Scientist: The target is an aldehyde-activating protein from a Gammaproteobacteria bacterium: MNYEGGCFCGKVRYAFEAGDISCADCHCTMCRRTSGAPYVSWLVVPDKAFSYTGDAPKQLQSSDDGTRFFCGDCGTPVACTNKSHPEIVDVTLGSMDRPEAFTPTFTVFEDTKLPFVLTHALNKD

The starting nanobody, numbered sequentially along its chain, is: QVQLQESGGGLVQAGGSLRLSCAASGSDREPYLTGWYRQAPGKQREFVAISVDKTIFYAGSVKGRFTISRDNAKNTVYLQMNSLEPEDTAVYYCNVIVASKDYWGQGTQVTVSA

Predicted complex (target, then binder):
């Protein structure tokens, strides 16, 4: 499947070709602060399958291991990478052209989730 | 807390197959990420295969020969290694992320003879 997305103003664009794609909700404080949203839904994409097709995004090292990518003109966050798993690019669901094709199946950093956000219990032994 | 038990390594001739297993215990949560890494003598550790739910990644050197899989009932992650080559000789490490924390096994030796 071929997937595309980009920022609000259209300058930063990306594409990736992949099979099944996992989607996870991250409630960490960095995701909240860098997006201005209560949490961020991310697509887990193979780095080798991912490429920017428009302008290159700006980068922000948001932690020792993490780097966030966003449009320098309109501010849309588009991607995040982590040095611990360099083969993965996390892509913001909200910047996808067709975000409705994906359903989050995992939640991470629940310890910093805002109390008004509802989640499902995902515990399996 | 989370404990990983690797098994299935050993000595095998080139062209042969092995299946590595990694049993996880000590957590009531499903892993977000499961994976296999390897380290050959004198080299840096490299990723082999990683699974995040439905998304699966393979290193180019093993793609088409190795398969990562999971048995949720046994809480176990597998690495099926086919068409093994001497260059696959390494210590193989299991890796999981559970509750936003990385865990690593102690490794299992795989030796592929010519």
């Amino acid at each position: 499947m071929n997937y595309e997305g980009g920022c609000f103003c259209g300058k930063v664009r990306y594409a990736f070709e992949a099979g099944d794609i996992s989607c996870a909700d991250c409630h960490c404080t960095m995701c909240r602060r860098t997006s201005g949203a209560p949490y961020v839904s991310w697509l887990v994409v193979p780095d080798k399958a991912f490429s920017y097709t428009g302008d290159a995004p700006k980068q922000l090292q948001s932690s020792d291991d993490g780097t966030r990518f966003f449009c320098g003109d309109c501010g849309t966050p588009v991607a995040c990478t982590n040095k611990s798993h360099p083969e993965i690019v996390d892509v913001t669901l909200g910047s996808m052209d067709r975000p409705e094709a994906f359903t989050p199946t995992f939640t991470v950093f629940e310890d910093t989730k805002l109390p008004f956000v509802l989640t499902h219990a995902l515990n399996k032994d | 807390q989370v404990q990983l038990q690797e098994s299935g390594g050993g000595l095998v001739q080139a062209g042969g197959s092995l299946r590595l297993s990694c049993a996880a215990s000590g957590s009531d949560r499903e892993p977000y990420l499961t994976g296999w890494y390897r380290q050959a003598p004198g080299k840096q550790r490299e990723f082999v295969a990683i699974s995040v739910d439905k998304t699966i990644f393979y290193a180019g050197s093993v793609k088409g020969r190795f398969t990562i899989s999971r048995d949720n009932a046994k809480n176990t992650v597998y690495l099926q290694m086919n068409s093994l080559e001497p260059e696959d000789t390494a210590v193989y490490y299991c890796n999981v992320i559970v509750a936003s924390k990385d865990y690593w096994g102690q490794g299992t030796q795989v030796t592929v003879s010519a």

All structures and binding effects here come from computational predictions, not measurements.

What does Arg29→Leu in the binder's CDR1 do?

Colleague: It is expected to reduce affinity. A charged side chain becomes hydrophobic, but neither version has a reliable placement on the target, so contacts can't explain the drop. The starting sequence remains the working design.

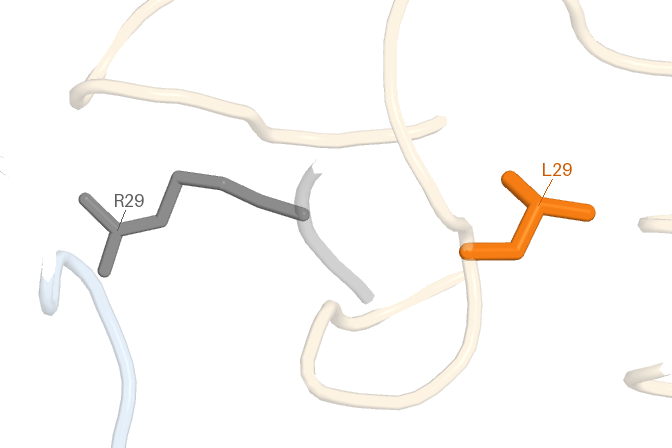
Arg29→Leu, with the old binder overlaid on the new pose, old side chain gray and new orange; target residues, blue in these close-ups, are too distant to appear. In every panel, a dashed line is a polar contact in that particular model; the text counts only contacts that most of the models share.

Scientist: What about Arg29→Pro/Val52→Gln, spanning CDR1 and CDR2?

Colleague: This pair is also expected to reduce affinity, and is dropped. Proline restricts the backbone and glutamine replaces a hydrophobic side chain, but with the binding mode still uncertain, neither can be singled out.

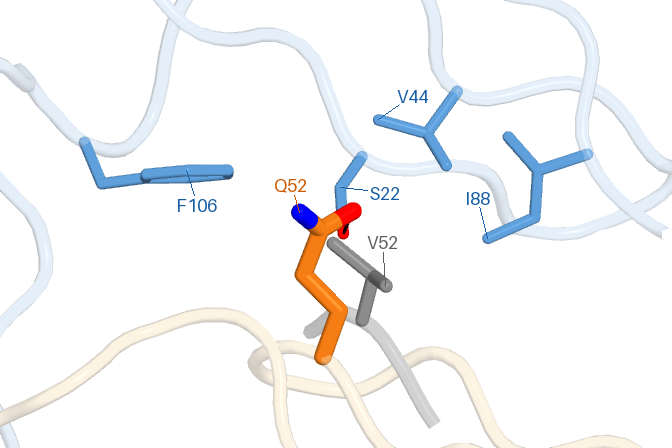
Val52→Gln with target Ser22, Val44, Ile88 and Phe106.

Scientist: And Lys54→Ala in CDR2?

Colleague: Affinity is expected to stay about the same. Removing the long, positive side chain leaves the placement unresolved, and the working design keeps its lysine.

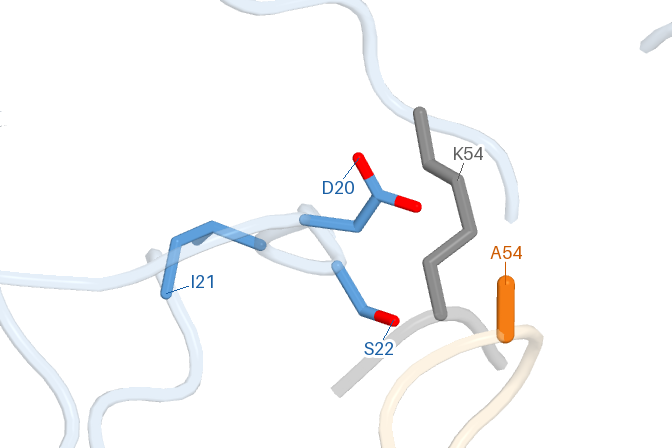
Lys54→Ala with target Asp20, Ile21 and Ser22.

Scientist: How does Phe57→Val, also in CDR2, fare?

Colleague: It is expected to enhance affinity greatly. The binder now settles into a defined position, with Val57 against the target's Pro46. A compact hydrophobic side chain may fit that ring more easily in this sequence context. This becomes the working design.

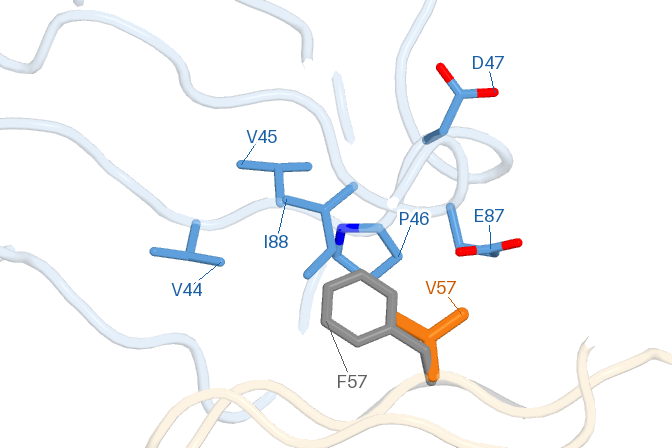
Phe57→Val with target residues including Val44, Pro46, Glu87 and Ile88.

Scientist: What happens with Thr55→Ser in the same loop?

Colleague: The substitution is expected to reduce affinity. The binder's Thr55 hydrogen-bonds to the backbone of target Ser22 and Val44, and rests against Val44 and Pro46. Serine keeps the bonds but loses Pro46, suggesting that threonine's methyl group adds useful packing. Threonine stays.

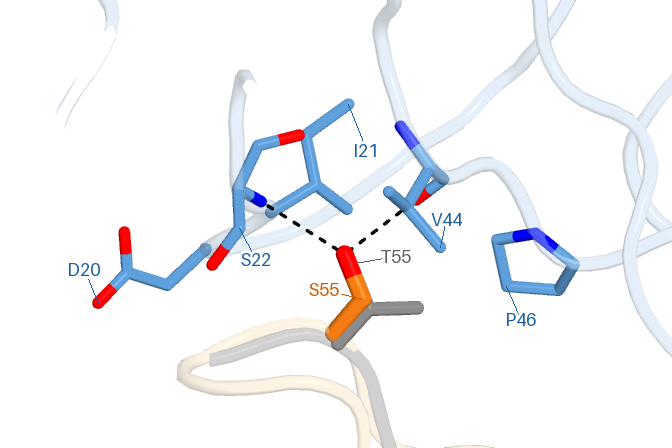
Thr55→Ser with target residues including Ser22, Val44 and Pro46.

Scientist: And Asp53→Val/Ser100→Asp, in CDR2 and CDR3?

Colleague: Together they are expected to enhance affinity, and both enter the working design. Val53 gives up aspartate's hydrogen bonds to target Ser22 and Thr105 but still lies against Ser22 and Phe106, an aromatic neighbor that may prefer a nonpolar partner. Asp100 keeps serine's contact with target Phe109 and adds a hydrogen bond to its backbone.

Elsewhere, the binder's Glu30 reaches Phe106, while its Ile50 and Lys54 lose touch with target Ile88 and Ile21. The two substitutions' contributions can't be separated.

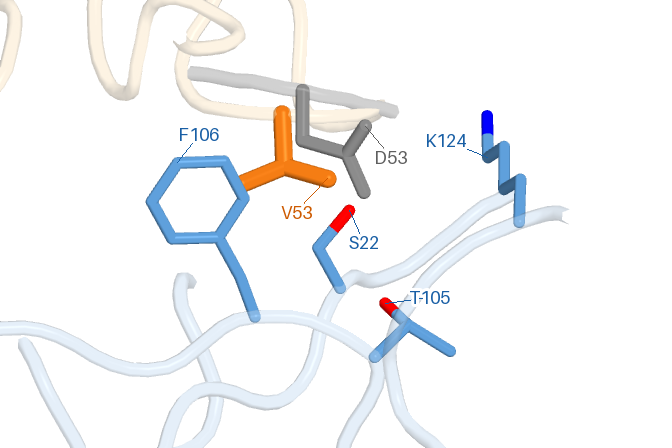
Asp53→Val with target Ser22, Thr105, Phe106 and Lys124.

Scientist: What does Thr55→Ser/Val57→Phe do?

Colleague: Little change in affinity is expected, so the working design stands. Ser55 hydrogen-bonds to target Asp20 and Ser22 but leaves Val44 and Pro46. Phe57 covers both of those and Ile88, giving up valine's contact with Glu87. The binder's framework Tyr37 also gains hydrogen bonds to target His85 and Glu87. These gains may offset the losses, so phenylalanine at 57 is not simply too large.

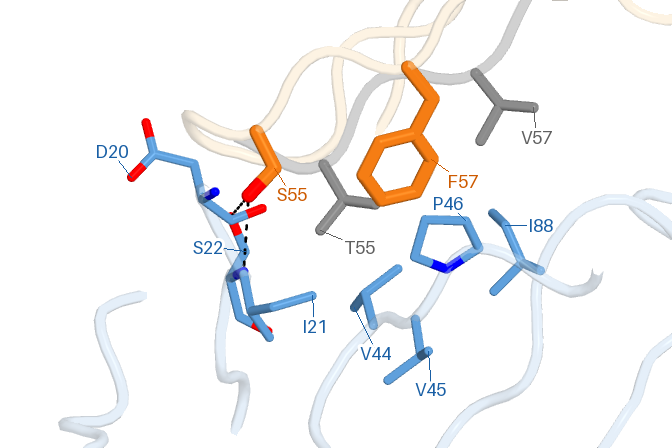
Thr55→Ser/Val57→Phe with target residues including Asp20, Ser22, Val44, Pro46 and Ile88.

Scientist: How about Glu30→Asp/Thr55→Arg?

Colleague: That is expected to reduce affinity sharply, and is set aside. The binder no longer has a dependable placement. Arginine is probably too long for threonine's place beside target Ser22 and Val44, although shortening Glu30 could also cost its contact with target Phe106.

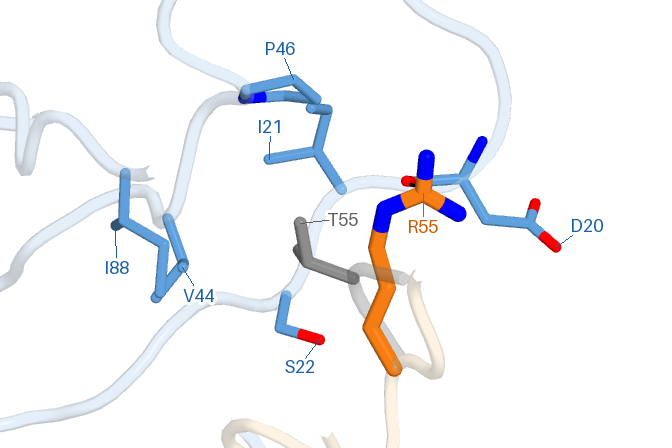
Thr55→Arg with target residues including Ser22, Val44 and Pro46.

Scientist: Valine has nearly threonine's shape. What about Thr55→Val?

Colleague: It too is expected to reduce affinity greatly. Val55 nestles against target Ile21, Ser22, Val44 and Pro46, but the position's hydrogen bonds vanish. New bonds from the binder's Tyr37 to target His85 and Glu87 don't compensate. The hydroxyl appears essential here, probably because it satisfies the target's backbone groups, and Thr55 is retained.

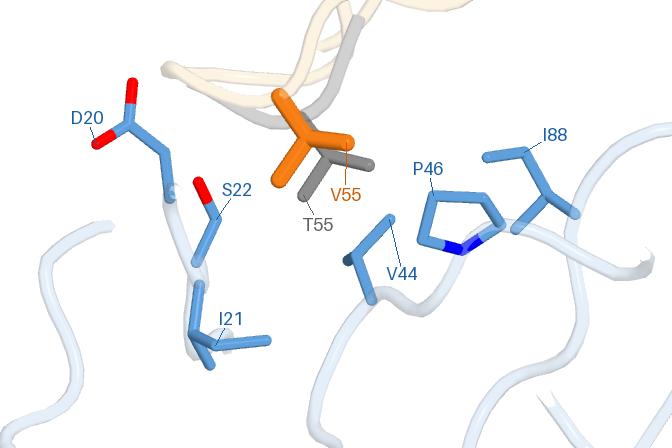
Thr55→Val with target residues including Ile21, Ser22, Val44 and Pro46.

Scientist: What comes of Val53→Tyr?

Colleague: The larger residue is expected to reduce affinity. Tyrosine still meets target Phe106 but loses Ser22. The binder's Glu30 also leaves Phe106, and its Asp100 loses the bond to target Phe109, although Ile50 and Lys54 regain their earlier contacts. The ring may nudge the loops out of position, so valine stays.

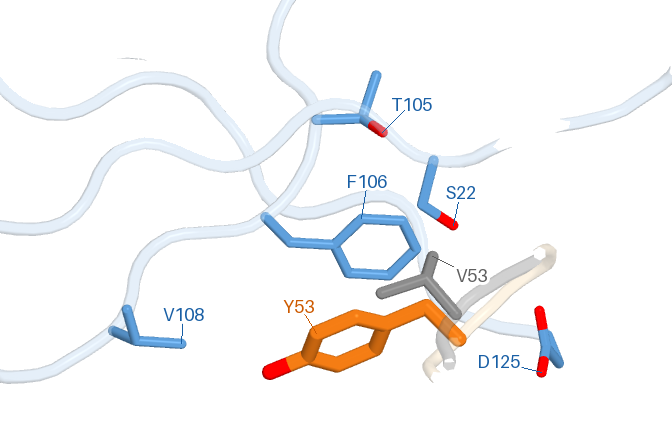
Val53→Tyr with target residues including Ser22, Thr105 and Phe106.

Scientist: And Asp100→Trp in CDR3?

Colleague: Tryptophan is expected to reduce affinity as well. It lies against target Val108 and Phe109, and the binder's Ile50 picks up target Ile88, but the hydrogen bond to the Phe109 backbone is gone. Extra hydrophobic contact seems a poor exchange for that bond. Asp100 remains.

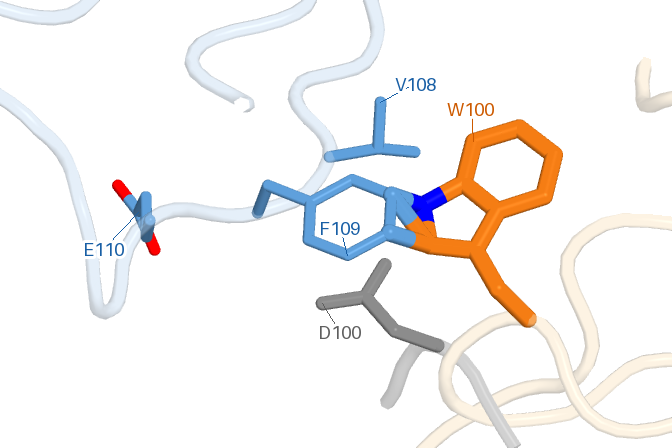
Asp100→Trp with target Val108, Phe109 and Glu110.

Scientist: What is the effect of Leu33→Gln/Thr55→Ser?

Colleague: The pair is expected to reduce affinity substantially, and is rejected. Leu33 in CDR1 sits against target His85, whereas the variant has no trustworthy binding mode. Earlier designs with Ser55 held their placement, which casts suspicion on the polar glutamine, but it isn't isolated here.

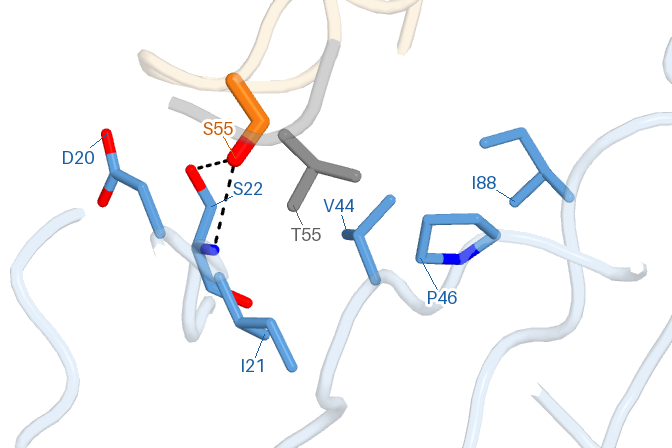
Thr55→Ser with target residues including Ile21, Ser22, Val44 and Pro46.

Scientist: How does Lys54→Arg/Thr55→Pro turn out?

Colleague: It is expected to reduce affinity severely, so neither is kept. Arg54 contacts target Asp20 and makes its backbone hydrogen bond there instead of to Ser22. Pro55, with neither a hydroxyl nor a backbone NH, makes no consistent contact.

The binder shifts: its Val98 gains target Trp42 and Val108, while its Leu33, Val53 and Val57 lose target His85, Phe106 and Pro46, respectively. Loss of the Thr55 anchor is a plausible cause, though arginine may contribute.

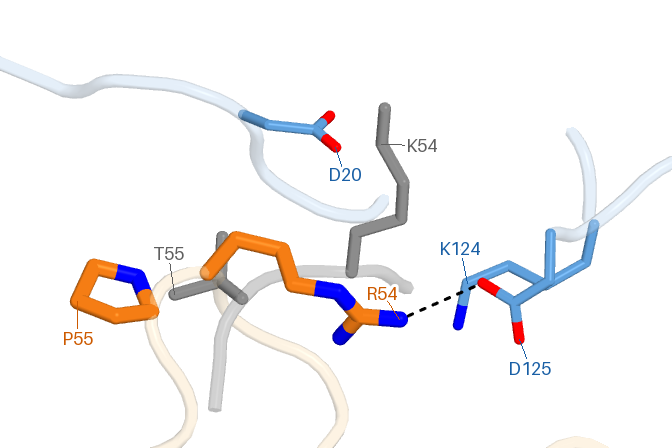
Lys54→Arg/Thr55→Pro with target Asp20, Lys124 and Asp125, the old binder overlaid on the new pose.

Scientist: What about Val52→Arg in CDR2?

Colleague: Arginine there is expected to reduce affinity markedly. The binder's Val52 rests on target Val44, and replacing it leaves the complex poorly defined. A long, charged side chain probably can't fit this hydrophobic spot. Valine is kept.

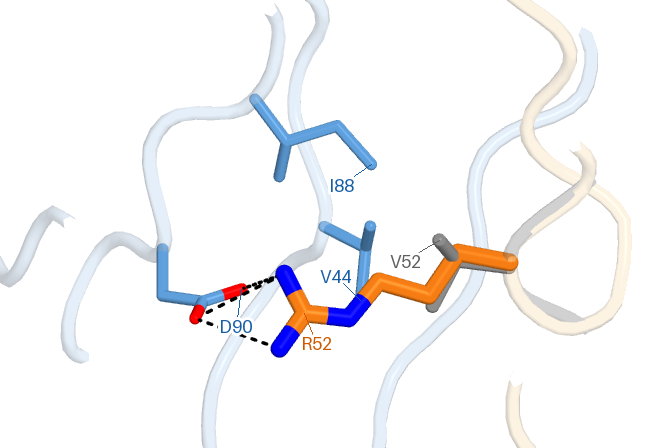
Val52→Arg with target Val44, Ile88 and Asp90.

Scientist: And Pro31→Ile in CDR1?

Colleague: This substitution is expected to enhance affinity, and joins the working design. Both residues only graze target Phe106, so direct contact doesn't explain the gain. The binder's Ile50 now meets target His85, and removing proline's backbone constraint may let the loops settle differently.

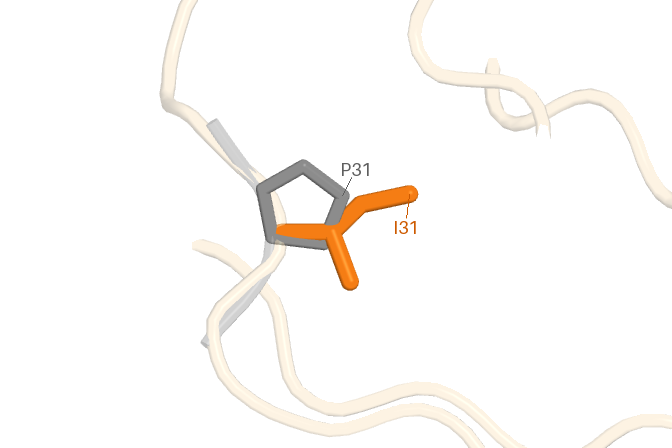
Pro31→Ile, with no target residue near enough to be drawn.

Scientist: What does Thr55→Ile do in this background?

Colleague: It is expected to reduce affinity heavily, and the binder's placement becomes uncertain. Threonine fits against target Ile21, Val44 and Pro46 while bonding to the backbone of Ser22 and Val44. Isoleucine lacks the hydroxyl, as valine does, and its extra bulk may crowd the site. Thr55 stays.

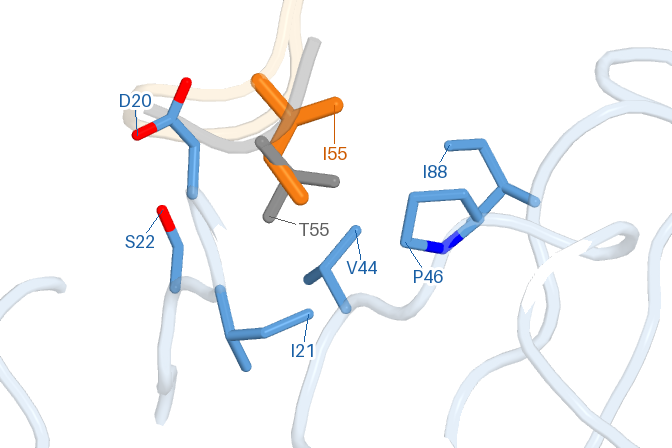
Thr55→Ile with target residues including Ile21, Ser22, Val44 and Pro46.

Scientist: How about Leu33→Asn?

Colleague: Asparagine is expected to reduce affinity by a wide margin, and is not adopted. It hydrogen-bonds to target His85 in place of leucine's packing, but the binder moves. Its Arg29 gains a salt bridge with target Asp111, and its Ile97 meets Ser84 and His85. Meanwhile, its Tyr32 leaves target Ala24, and its Asp100 loses Val108 and the Phe109 backbone bond. Together with the glutamine design, this suggests that hydrophobic contact at 33 helps hold the binder in place.

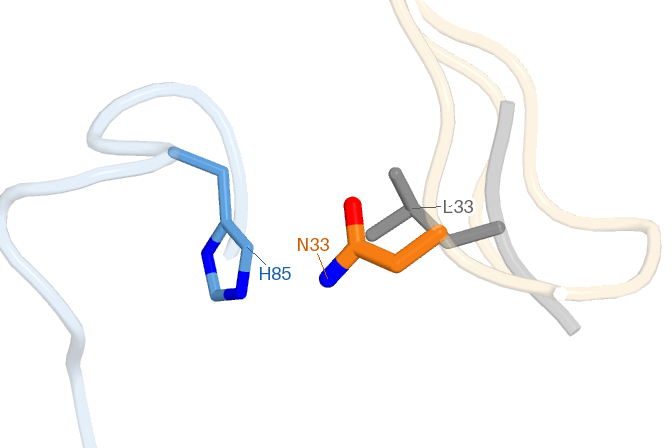
Leu33→Asn with target His85.

Scientist: Asp100 carries a negative charge. What happens with Asp100→Thr?

Colleague: The swap is expected to reduce affinity greatly. It removes a like charge near target Asp111, and the binder's Arg29 gains a salt bridge with target Glu110. However, threonine keeps only the packing against target Phe109, losing Val108 and the backbone hydrogen bond. As with tryptophan, that bond seems to matter more than relieving the repulsion. Aspartate stays.

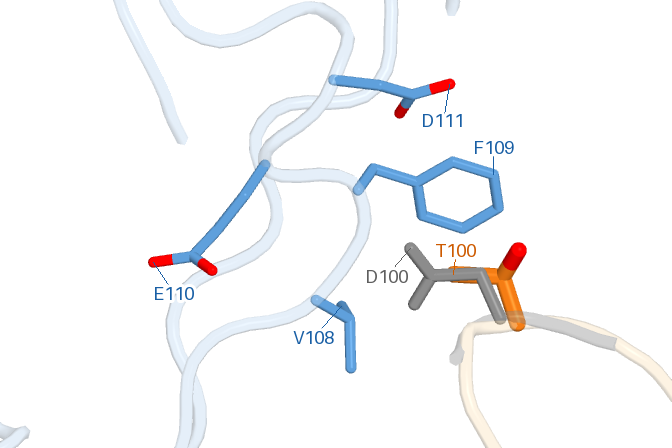
Asp100→Thr with target Val108, Phe109, Glu110 and Asp111.

Scientist: Which design is best overall?

Colleague: The one carrying Pro31→Ile/Asp53→Val/Phe57→Val/Ser100→Asp. It has a confidently modelled interface and is expected to bind far more strongly than the start. Its sequence is: QVQLQESGGGLVQAGGSLRLSCAASGSDREIYLTGWYRQAPGKQREFVAISVVKTIVYAGSVKGRFTISRDNAKNTVYLQMNSLEPEDTAVYYCNVIVADKDYWGQGTQVTVSA

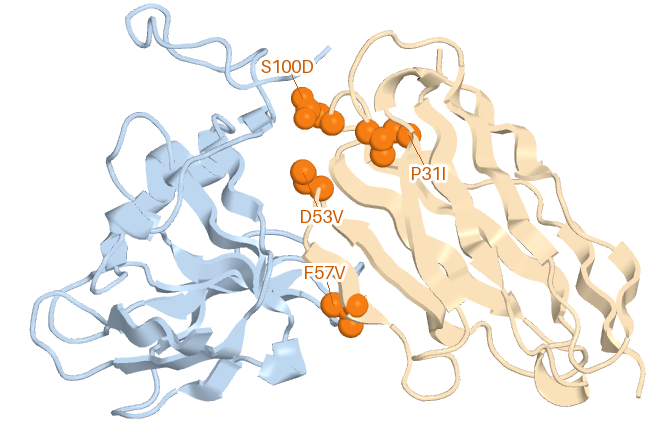
The final complex, with the target pale blue, the binder pale orange and side chains that differ from the start as orange spheres.

Scientist: So what does this target want from a binder?

Colleague: The predictions favor a CDR2 anchored along target Ser22 and Val44. Threonine at binder position 55 supplies both a hydroxyl for the target's backbone and a methyl group for its nonpolar surface. Compact hydrophobic residues surround it: Val52 against target Val44 and Ile88, Val53 against Ser22 and Phe106, and Val57 against Pro46 and Glu87. Phenylalanine at 57 is tolerated in a later design alongside Ser55.

In CDR1, the favored residues are leucine at 33 against target His85 and isoleucine over proline at 31, with Tyr32 contacting target Ala24, Phe106 and Val108. In CDR3, Asp100 holds the target's Phe109 backbone, and Asn95 hydrogen-bonds to His85.

The predictions disfavor losing the hydroxyl at 55, arginine at 52, tyrosine at 53, polar amides at 33, and replacements at 100 that give up the bond to the target's backbone.